Designing a nanobody against a Rotaria Lsm14-like protein

The target was an Lsm14-like N-terminal domain-containing protein from Rotaria: MSFENFVNWTVSIDCGSTIGNYQGQIKSVDGINQRLTLKNAFHNGILIDQDGSNNVTIKAKDIIDLNLLSQPGSLFQLPKTIHKKIIS

The starting nanobody, numbered sequentially along its chain, was: QVQLVESGGGLVQSGDSLRLSCTASGRTDNILLMGWYRQAPGKRRELVADIYNNGRIRYADSVKGRFTISRDNTKDTVYLQMNSLKPEDTAVYYCNAYIIRTLQEYWGKGTQVTVSS

A model of the two together, with the target as the first chain:
Amino acid sequence: MSFENFVNWTVSIDCGSTIGNYQGQIKSVDGINQRLTLKNAFHNGILIDQDGSNNVTIKAKDIIDLNLLSQPGSLFQLPKTIHKKIIS
Amino acid sequence: QVQLVESGGGLVQSGDSLRLSCTASGRTDNILLMGWYRQAPGKRRELVADIYNNGRIRYADSVKGRFTISRDNTKDTVYLQMNSLKPEDTAVYYCNAYIIRTLQEYWGKGTQVTVSS
Repeated sequence: MSFENFVNWTVSIDCGSTIGNYQGQIKSVDGINQRLTLKNAFHNGILIDQDGSNNVTIKAKDIIDLNLLSQPGSLFQLPKTIHKKIIS
Repeated sequence: QVQLVESGGGLVQSGDSLRLSCTASGRTDNILLMGWYRQAPGKRRELVADIYNNGRIRYADSVKGRFTISRDNTKDTVYLQMNSLKPEDTAVYYCNAYIIRTLQEYWGKGTQVTVSS
């Protein structure tokens, strides 16, 4: 039993002021190792690009709060966060 | 360690009300959602209602307008107010919670609700 019921849901994950915020769809949940992977993920409003991948794996211990934004197939807007750091 | 403890079940007559409660204890500092499922004999366990950390609420169609879910954020406790009870509501009612800290789903042991005609 795990958060697998929420795979493909759109979520916002607050990891605090140092790490910041993630937004994307839950790709997978590893309850044994307490990790959650997002796809189509944004970090602080910037699309994650790790060698062409838009995925990120987040440790549960780093999560301050998790908000479910929409079910799969919903017309809920993605992402709502502005691009704060698109220049570098 | 997380434990969910339900209370408030019982035997009532059609048209009566009951209030269920469920308290989460242990490492529960980040609860994504809490809710109620029920299982009648010979049937699959079904969602009755749940309430999310952002205040979103879902109800099964069969209970909408009769049941109300709420929670006390200070006690990690969820309530189910069941009004206008029907014999069809007879089931074991299970508390459920999703804990963010552990990324795990937890279940209570259940409380019996029996509605006689």

Every structure and binding outcome described here was computed, not measured.

Judged against the starting design, L33R/R56I/R101E was predicted to bind far more weakly. No reliable pose emerged to explain it. Binder L33 had rested against target F6, so placing a charge beside that ring was a plausible cause, though the charge reversal at binder position 101 could also have contributed.

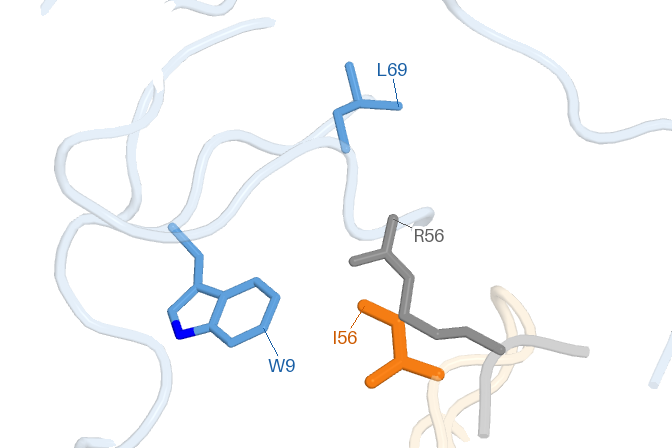
R56I near target W9 and L69, with the old side chain gray, the new one orange and target residues blue. Here and below, any dashes link polar atoms that lie close in one sampled model; a bond that most other predictions lack is treated as absent in the text.

In the computational screen, N53L/I99F/E105W weakened binding sharply, again leaving the pose uncertain. Binder N53 in CDR2 had hydrogen-bonded to target D65 and the L66 backbone. A leucine side chain can make neither bond, and the two new aromatics in CDR3 may have added crowding near the target's N-terminus.

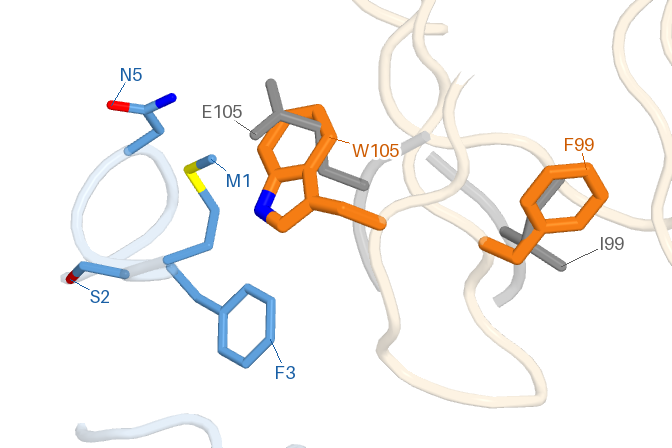
E105W and I99F near target M1, S2, F3 and N5.

N54Y/Y98K/I100W was expected to lower affinity severely, and it too gave no dependable complex. Binder Y98 had lain against target S2, F3 and F6, and binder I100 against target I63 and L66. These largely hydrophobic sites may have tolerated charge or extra bulk poorly.

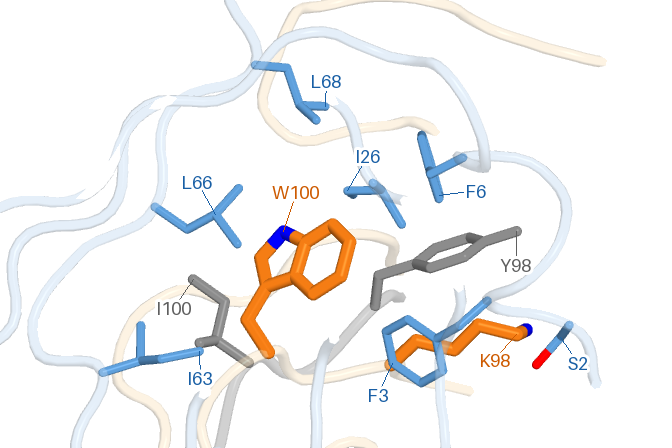
I100W and Y98K among target F3, F6, I63 and L66.

Versus the starting design, L32F/Y52F was predicted to bind better, and it became the incumbent. In CDR1, F32 kept the leucine's contacts with target F3, F6, L66 and L68 and added N67. In CDR2, F52 reached target F6 and W9 as well as L68. Binder N30 also gained a hydrogen bond to target D65. Two nonpolar rings probably covered this hydrophobic patch more fully, although neither change was tested alone.

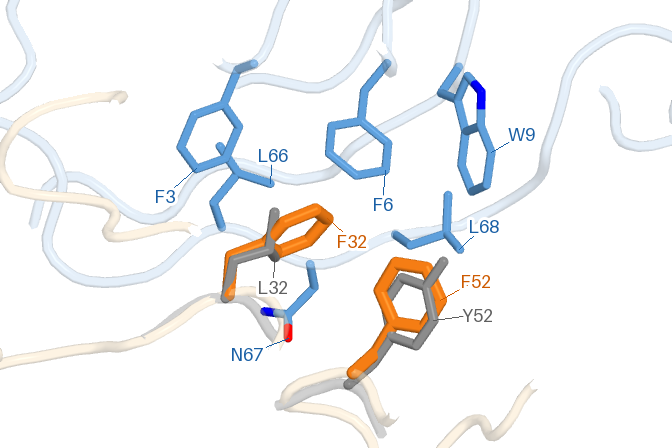
L32F and Y52F with target F3, F6, W9, L66 and L68.

Judged against the new incumbent, N30K/N53Q/R58Y diminished predicted binding. Binder K30 exchanged the asparagine's hydrogen bonds to target D65 and the I64 backbone for one to the I63 backbone. Binder Q53 held target D65 but lost the L66 backbone. The shorter asparagines seemed better matched to this target strand.

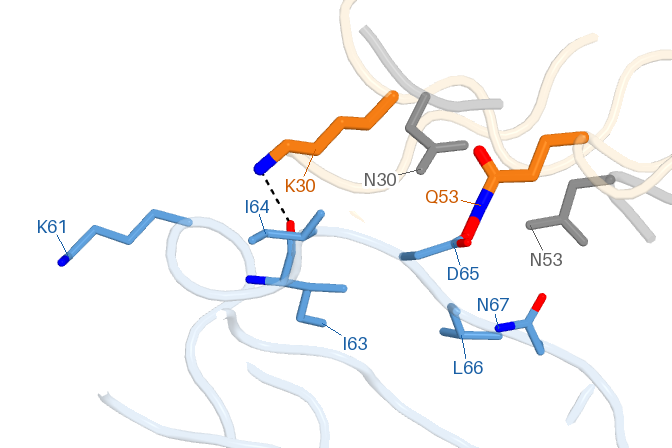
N53Q and N30K beside target I63, I64, D65 and L66.

R56L/Y98R was predicted to weaken binding greatly. Binder L56 gave up the arginine's contact with target L68 and its hydrogen bond to Q71. Binder R98 still touched target F3 and F6 and bonded to the M1 and S2 backbone instead of N5. The new bonds evidently did not offset the lost contacts, or perhaps the cost of a charge in hydrophobic surroundings.

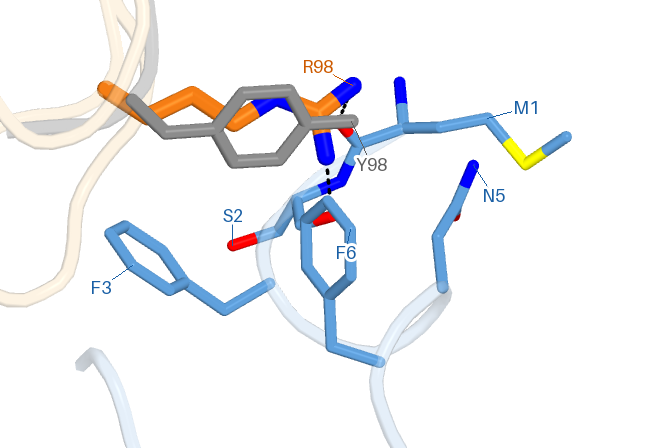
Y98R with target M1, S2, F3, N5 and F6.

L33K/F52H/N54G was expected to lower affinity steeply. Binder K33 lost touch with target F6, binder H52 only grazed target L68, and binder G54 lacked the asparagine's hydrogen bond to that residue's backbone. The more polar side chains had apparently left the patch around target F6 and L68 poorly covered.

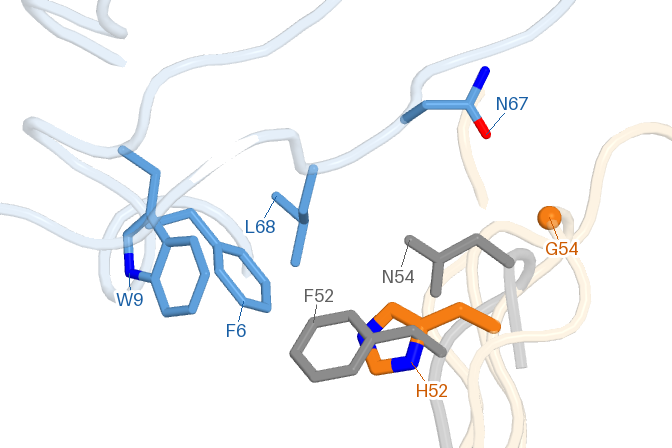
F52H and N54G near target F6, W9, N67 and L68.

Versus the incumbent, Y98L/Q104L/E105A bound better in the prediction, and these CDR3 changes were carried forward. Binder L98 lost the tyrosine's hydrogen bond to target N5 but nestled against M1, S2, F3 and F6. Binder L104 leaned on target G31 rather than bonding to its backbone, and binder A105 met target S2 in place of M1. Together they suggested that nonpolar fit mattered more here than the surrendered hydrogen bonds.

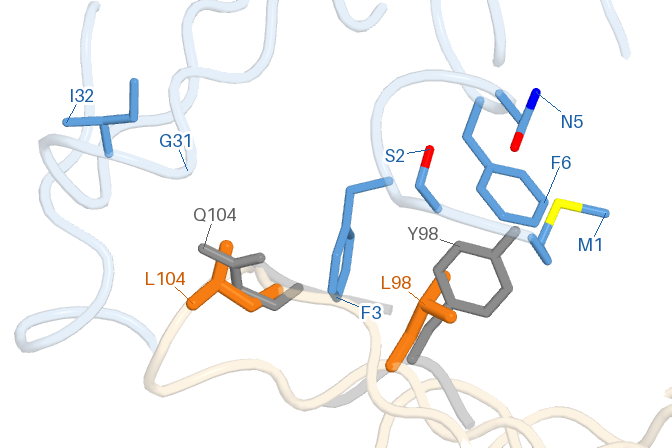
Y98L and Q104L with target M1, S2, F3, F6 and G31.

Set against that design, N96D/L103I gave much poorer modelled binding. Binder N96 had hydrogen-bonded to the target M1 backbone, and aspartate, which lacks the amide donor, lost that bond. Binder I103 kept most of the leucine's neighbours but traded target L36 for V29. Either the new charge or the altered branching could have been responsible.

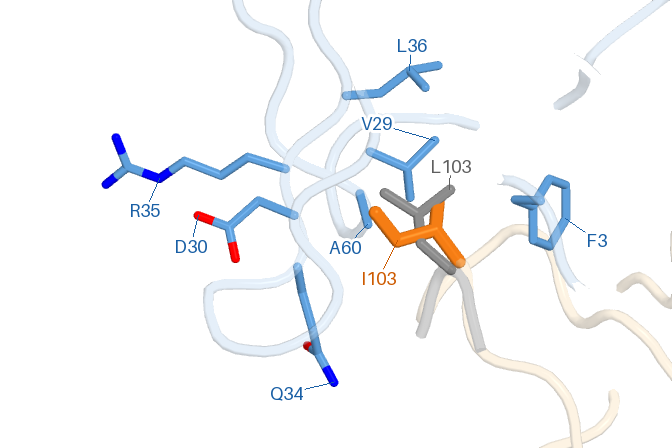
L103I among target F3, V29, Q34, R35, L36 and A60.

In the screen, F52W/R58Y/L104I was predicted to weaken binding markedly. Binder W52 gained contact with target W9 while binder R56 lost it, and binder Y58 found no lasting partner. In CDR3, I104 only brushed target G31, and the neighbouring binder L103 lost target Q34. The β-branched isoleucine may have seated the loop less well.

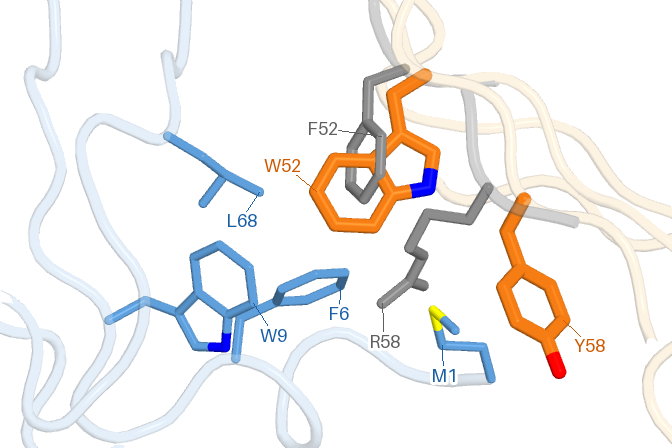
F52W and R58Y near target M1, F6, W9 and L68.

L33W/F52M/R101Q was expected to lower affinity. Binder W33 touched target M1 instead of F6, binder M52 retained target F6 and L68, and binder Q101 stayed peripheral. Binder A105 lost target S2. These modest shifts offered no clear explanation, though flexible methionine may have been a poor substitute for a rigid ring.

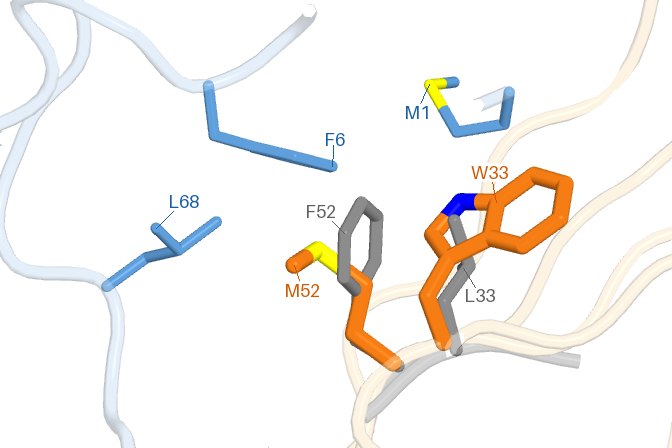
F52M and L33W near target M1, F6 and L68, with the old binder laid onto the new pose.

Versus the incumbent, L98F/T102S was predicted to bind far worse. Binder F98 met the same target residues as leucine, and position 102 remained marginal. Elsewhere, binder R56 and A105 lost target W9 and S2, respectively, while binder W107 gained target M1. The ring may have nudged its neighbours, but the contacts hardly explained so large a drop.

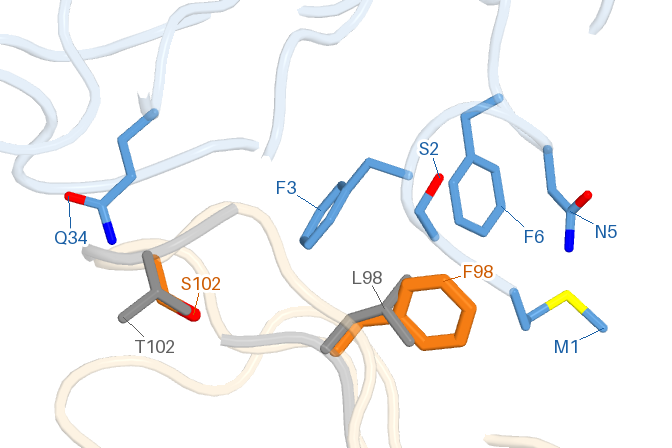
L98F and T102S with target M1, S2, F3, F6 and Q34.

Judged against the incumbent, N54H/I100Y/R101E made little difference to predicted binding and was not kept. Binder H54 hydrogen-bonded to target D65, and binder Y100 added contact with target F3 and a bond to the I64 backbone. However, binder N30 lost its bonds to target D65 and I64, so gains and losses may have cancelled. Binder E101 scarcely touched the target.

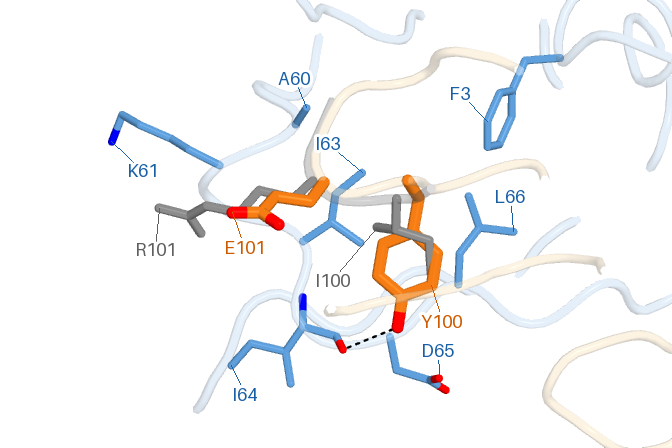
I100Y and R101E near target F3, A60, K61, I64 and D65.

F52M/L98Y/L104D was computed to weaken binding substantially. Binder M52 lost target F6, and the restored binder Y98 recovered its bond to target N5 but let go of M1. Binder D104 no longer lay against target G31. A general loss of nonpolar contact was a likely cause.

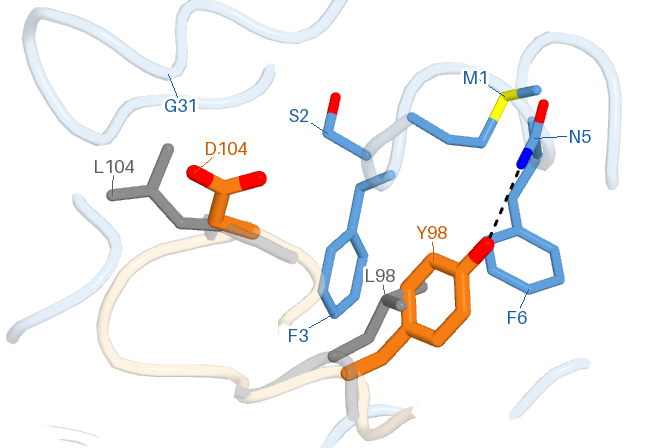
L98Y and L104D with target M1, F3, N5, F6 and G31.

F32L/L98F was expected to reduce affinity sharply. Returning binder position 32 to leucine removed its contact with target F6. As before, binder F98 kept the leucine's partners while binder A105 lost target S2. The repeat cast suspicion on F98, although the smaller CDR1 side chain could have shared the blame.

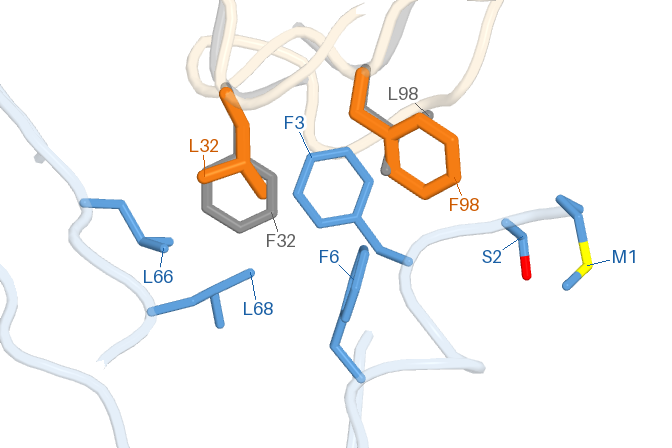
L98F and F32L among target M1, F3, F6, L66 and L68.

Versus the incumbent, L33A/R56M/R101K was predicted to bind better, and it took over. Where the arginine had only skimmed the surface, binder K101 hydrogen-bonded to the backbone of target K61 and I63, whose carbonyls presumably suited its compact ammonium group. Binder M56 stayed on target W9, and binder A33 touched target M1 instead of F6. Binder D50 and F52 also reached target M1, perhaps because alanine made room, and binder N53 gained a bond to target N67. The three changes could not be credited separately.

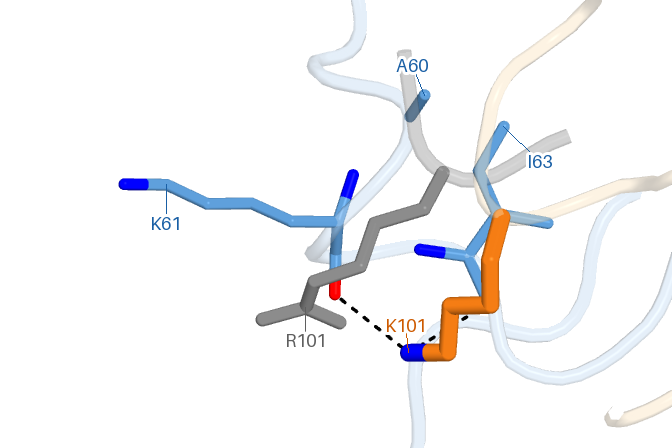
R101K beside target A60, K61 and I63.

Judged against this incumbent, N54W/I57D/T102M greatly diminished predicted binding. Binder W54 lay against target L68 but lost the asparagine's bond to its backbone, and the adjacent binder N53 lost its bonds to target L66 and N67. With binder positions 57 and 102 making little or no contact, disruption of this CDR2 network was the most plausible reading.

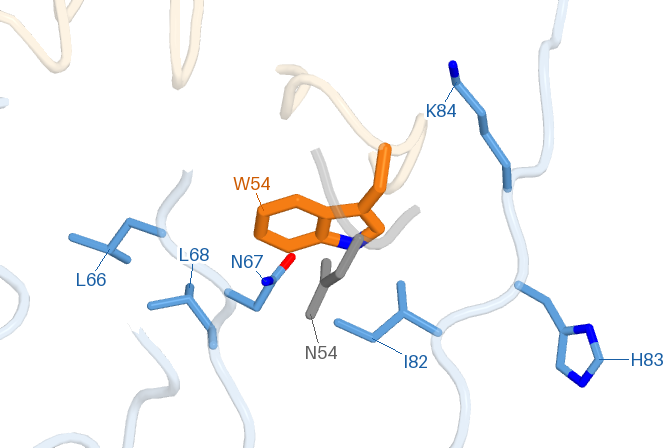
N54W near target L66, N67 and L68.

In the screen, N30H/I100W/T102Q was predicted to weaken binding severely. Binder W100 spread onto target F3 and I64, and the backbone of binder Q102 bonded to target Q34. Yet binder H30 lost the bonds to target I64 and D65, and binder N53 those to target D65 and N67. Broader packing apparently could not replace these polar contacts.

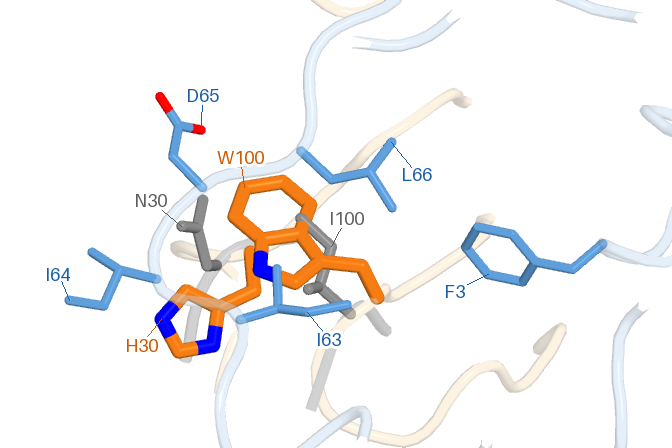
I100W and N30H with target F3, I63, I64, D65 and L66.

G55K/R58Y/L98F was expected to lower affinity by a wide margin. Binder K55 and Y58 made little or no contact. Binder F98 kept target F3 and F6 but lost M1 and S2, and the binder's framework Y37 also lost its hold on target M1. Phenylalanine again seemed to disturb how the target's N-terminus was seated.

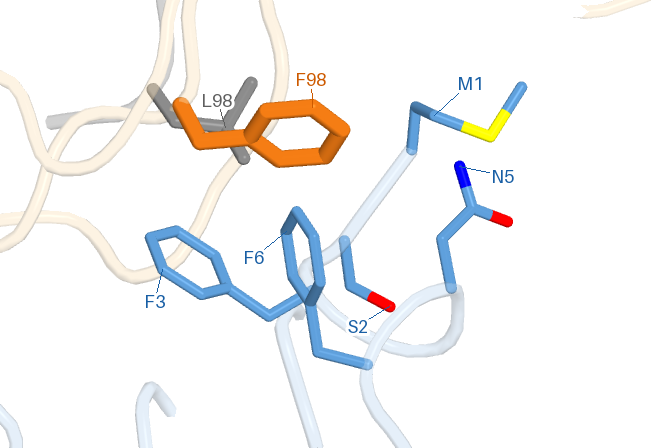
L98F with target M1, S2, F3, N5 and F6.

The best design overall carried L32F/L33A/Y52F/R56M/Y98L/R101K/Q104L/E105A. Its interface was modelled with confidence, and it was predicted to bind far better than the start. Its sequence was: QVQLVESGGGLVQSGDSLRLSCTASGRTDNIFAMGWYRQAPGKRRELVADIFNNGMIRYADSVKGRFTISRDNTKDTVYLQMNSLKPEDTAVYYCNALIIKTLLAYWGKGTQVTVSS

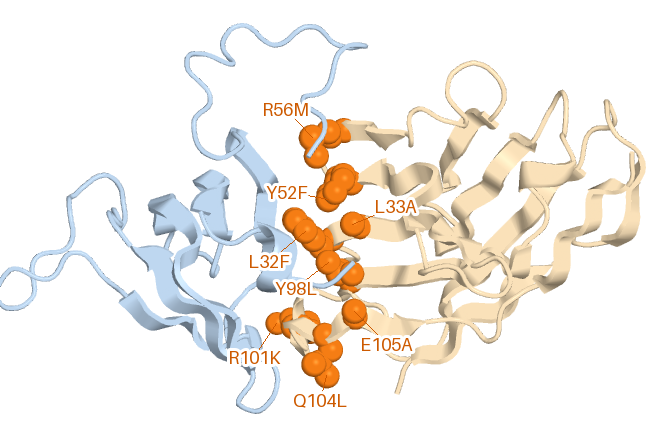
The final complex, with the target pale blue, the binder pale orange and side chains differing from the start as orange spheres.

Taken together, the predictions favored a binder that covered the target's hydrophobic patch at F3, F6, L66 and L68, using phenylalanines at binder positions 32 and 52 and leucine at 98. Further nonpolar contact came from binder I100 on target I63 and L66, binder L103 among target F3, L36 and A60, and binder M56 and L104 on target W9 and G31, respectively. Small alanines at binder positions 33 and 105 accompanied a close fit around the target's N-terminus, whose backbone bonded to binder Y37 and N96. Along target K61 to L68, the preference was for hydrogen bonds, many to backbone, from binder asparagines at 30, 53 and 54 and lysine at 101.

Because every variant combined changes, these preferences remained inferences. The predictions disfavored designs with charge at binder positions 33, 96, 98 or 104, phenylalanine at 98, isoleucine at 103 or 104, or replacements for F52, N30 or N53. Extra bulk brought no predicted gain when it came at the expense of the asparagines' hydrogen bonds to the target strand.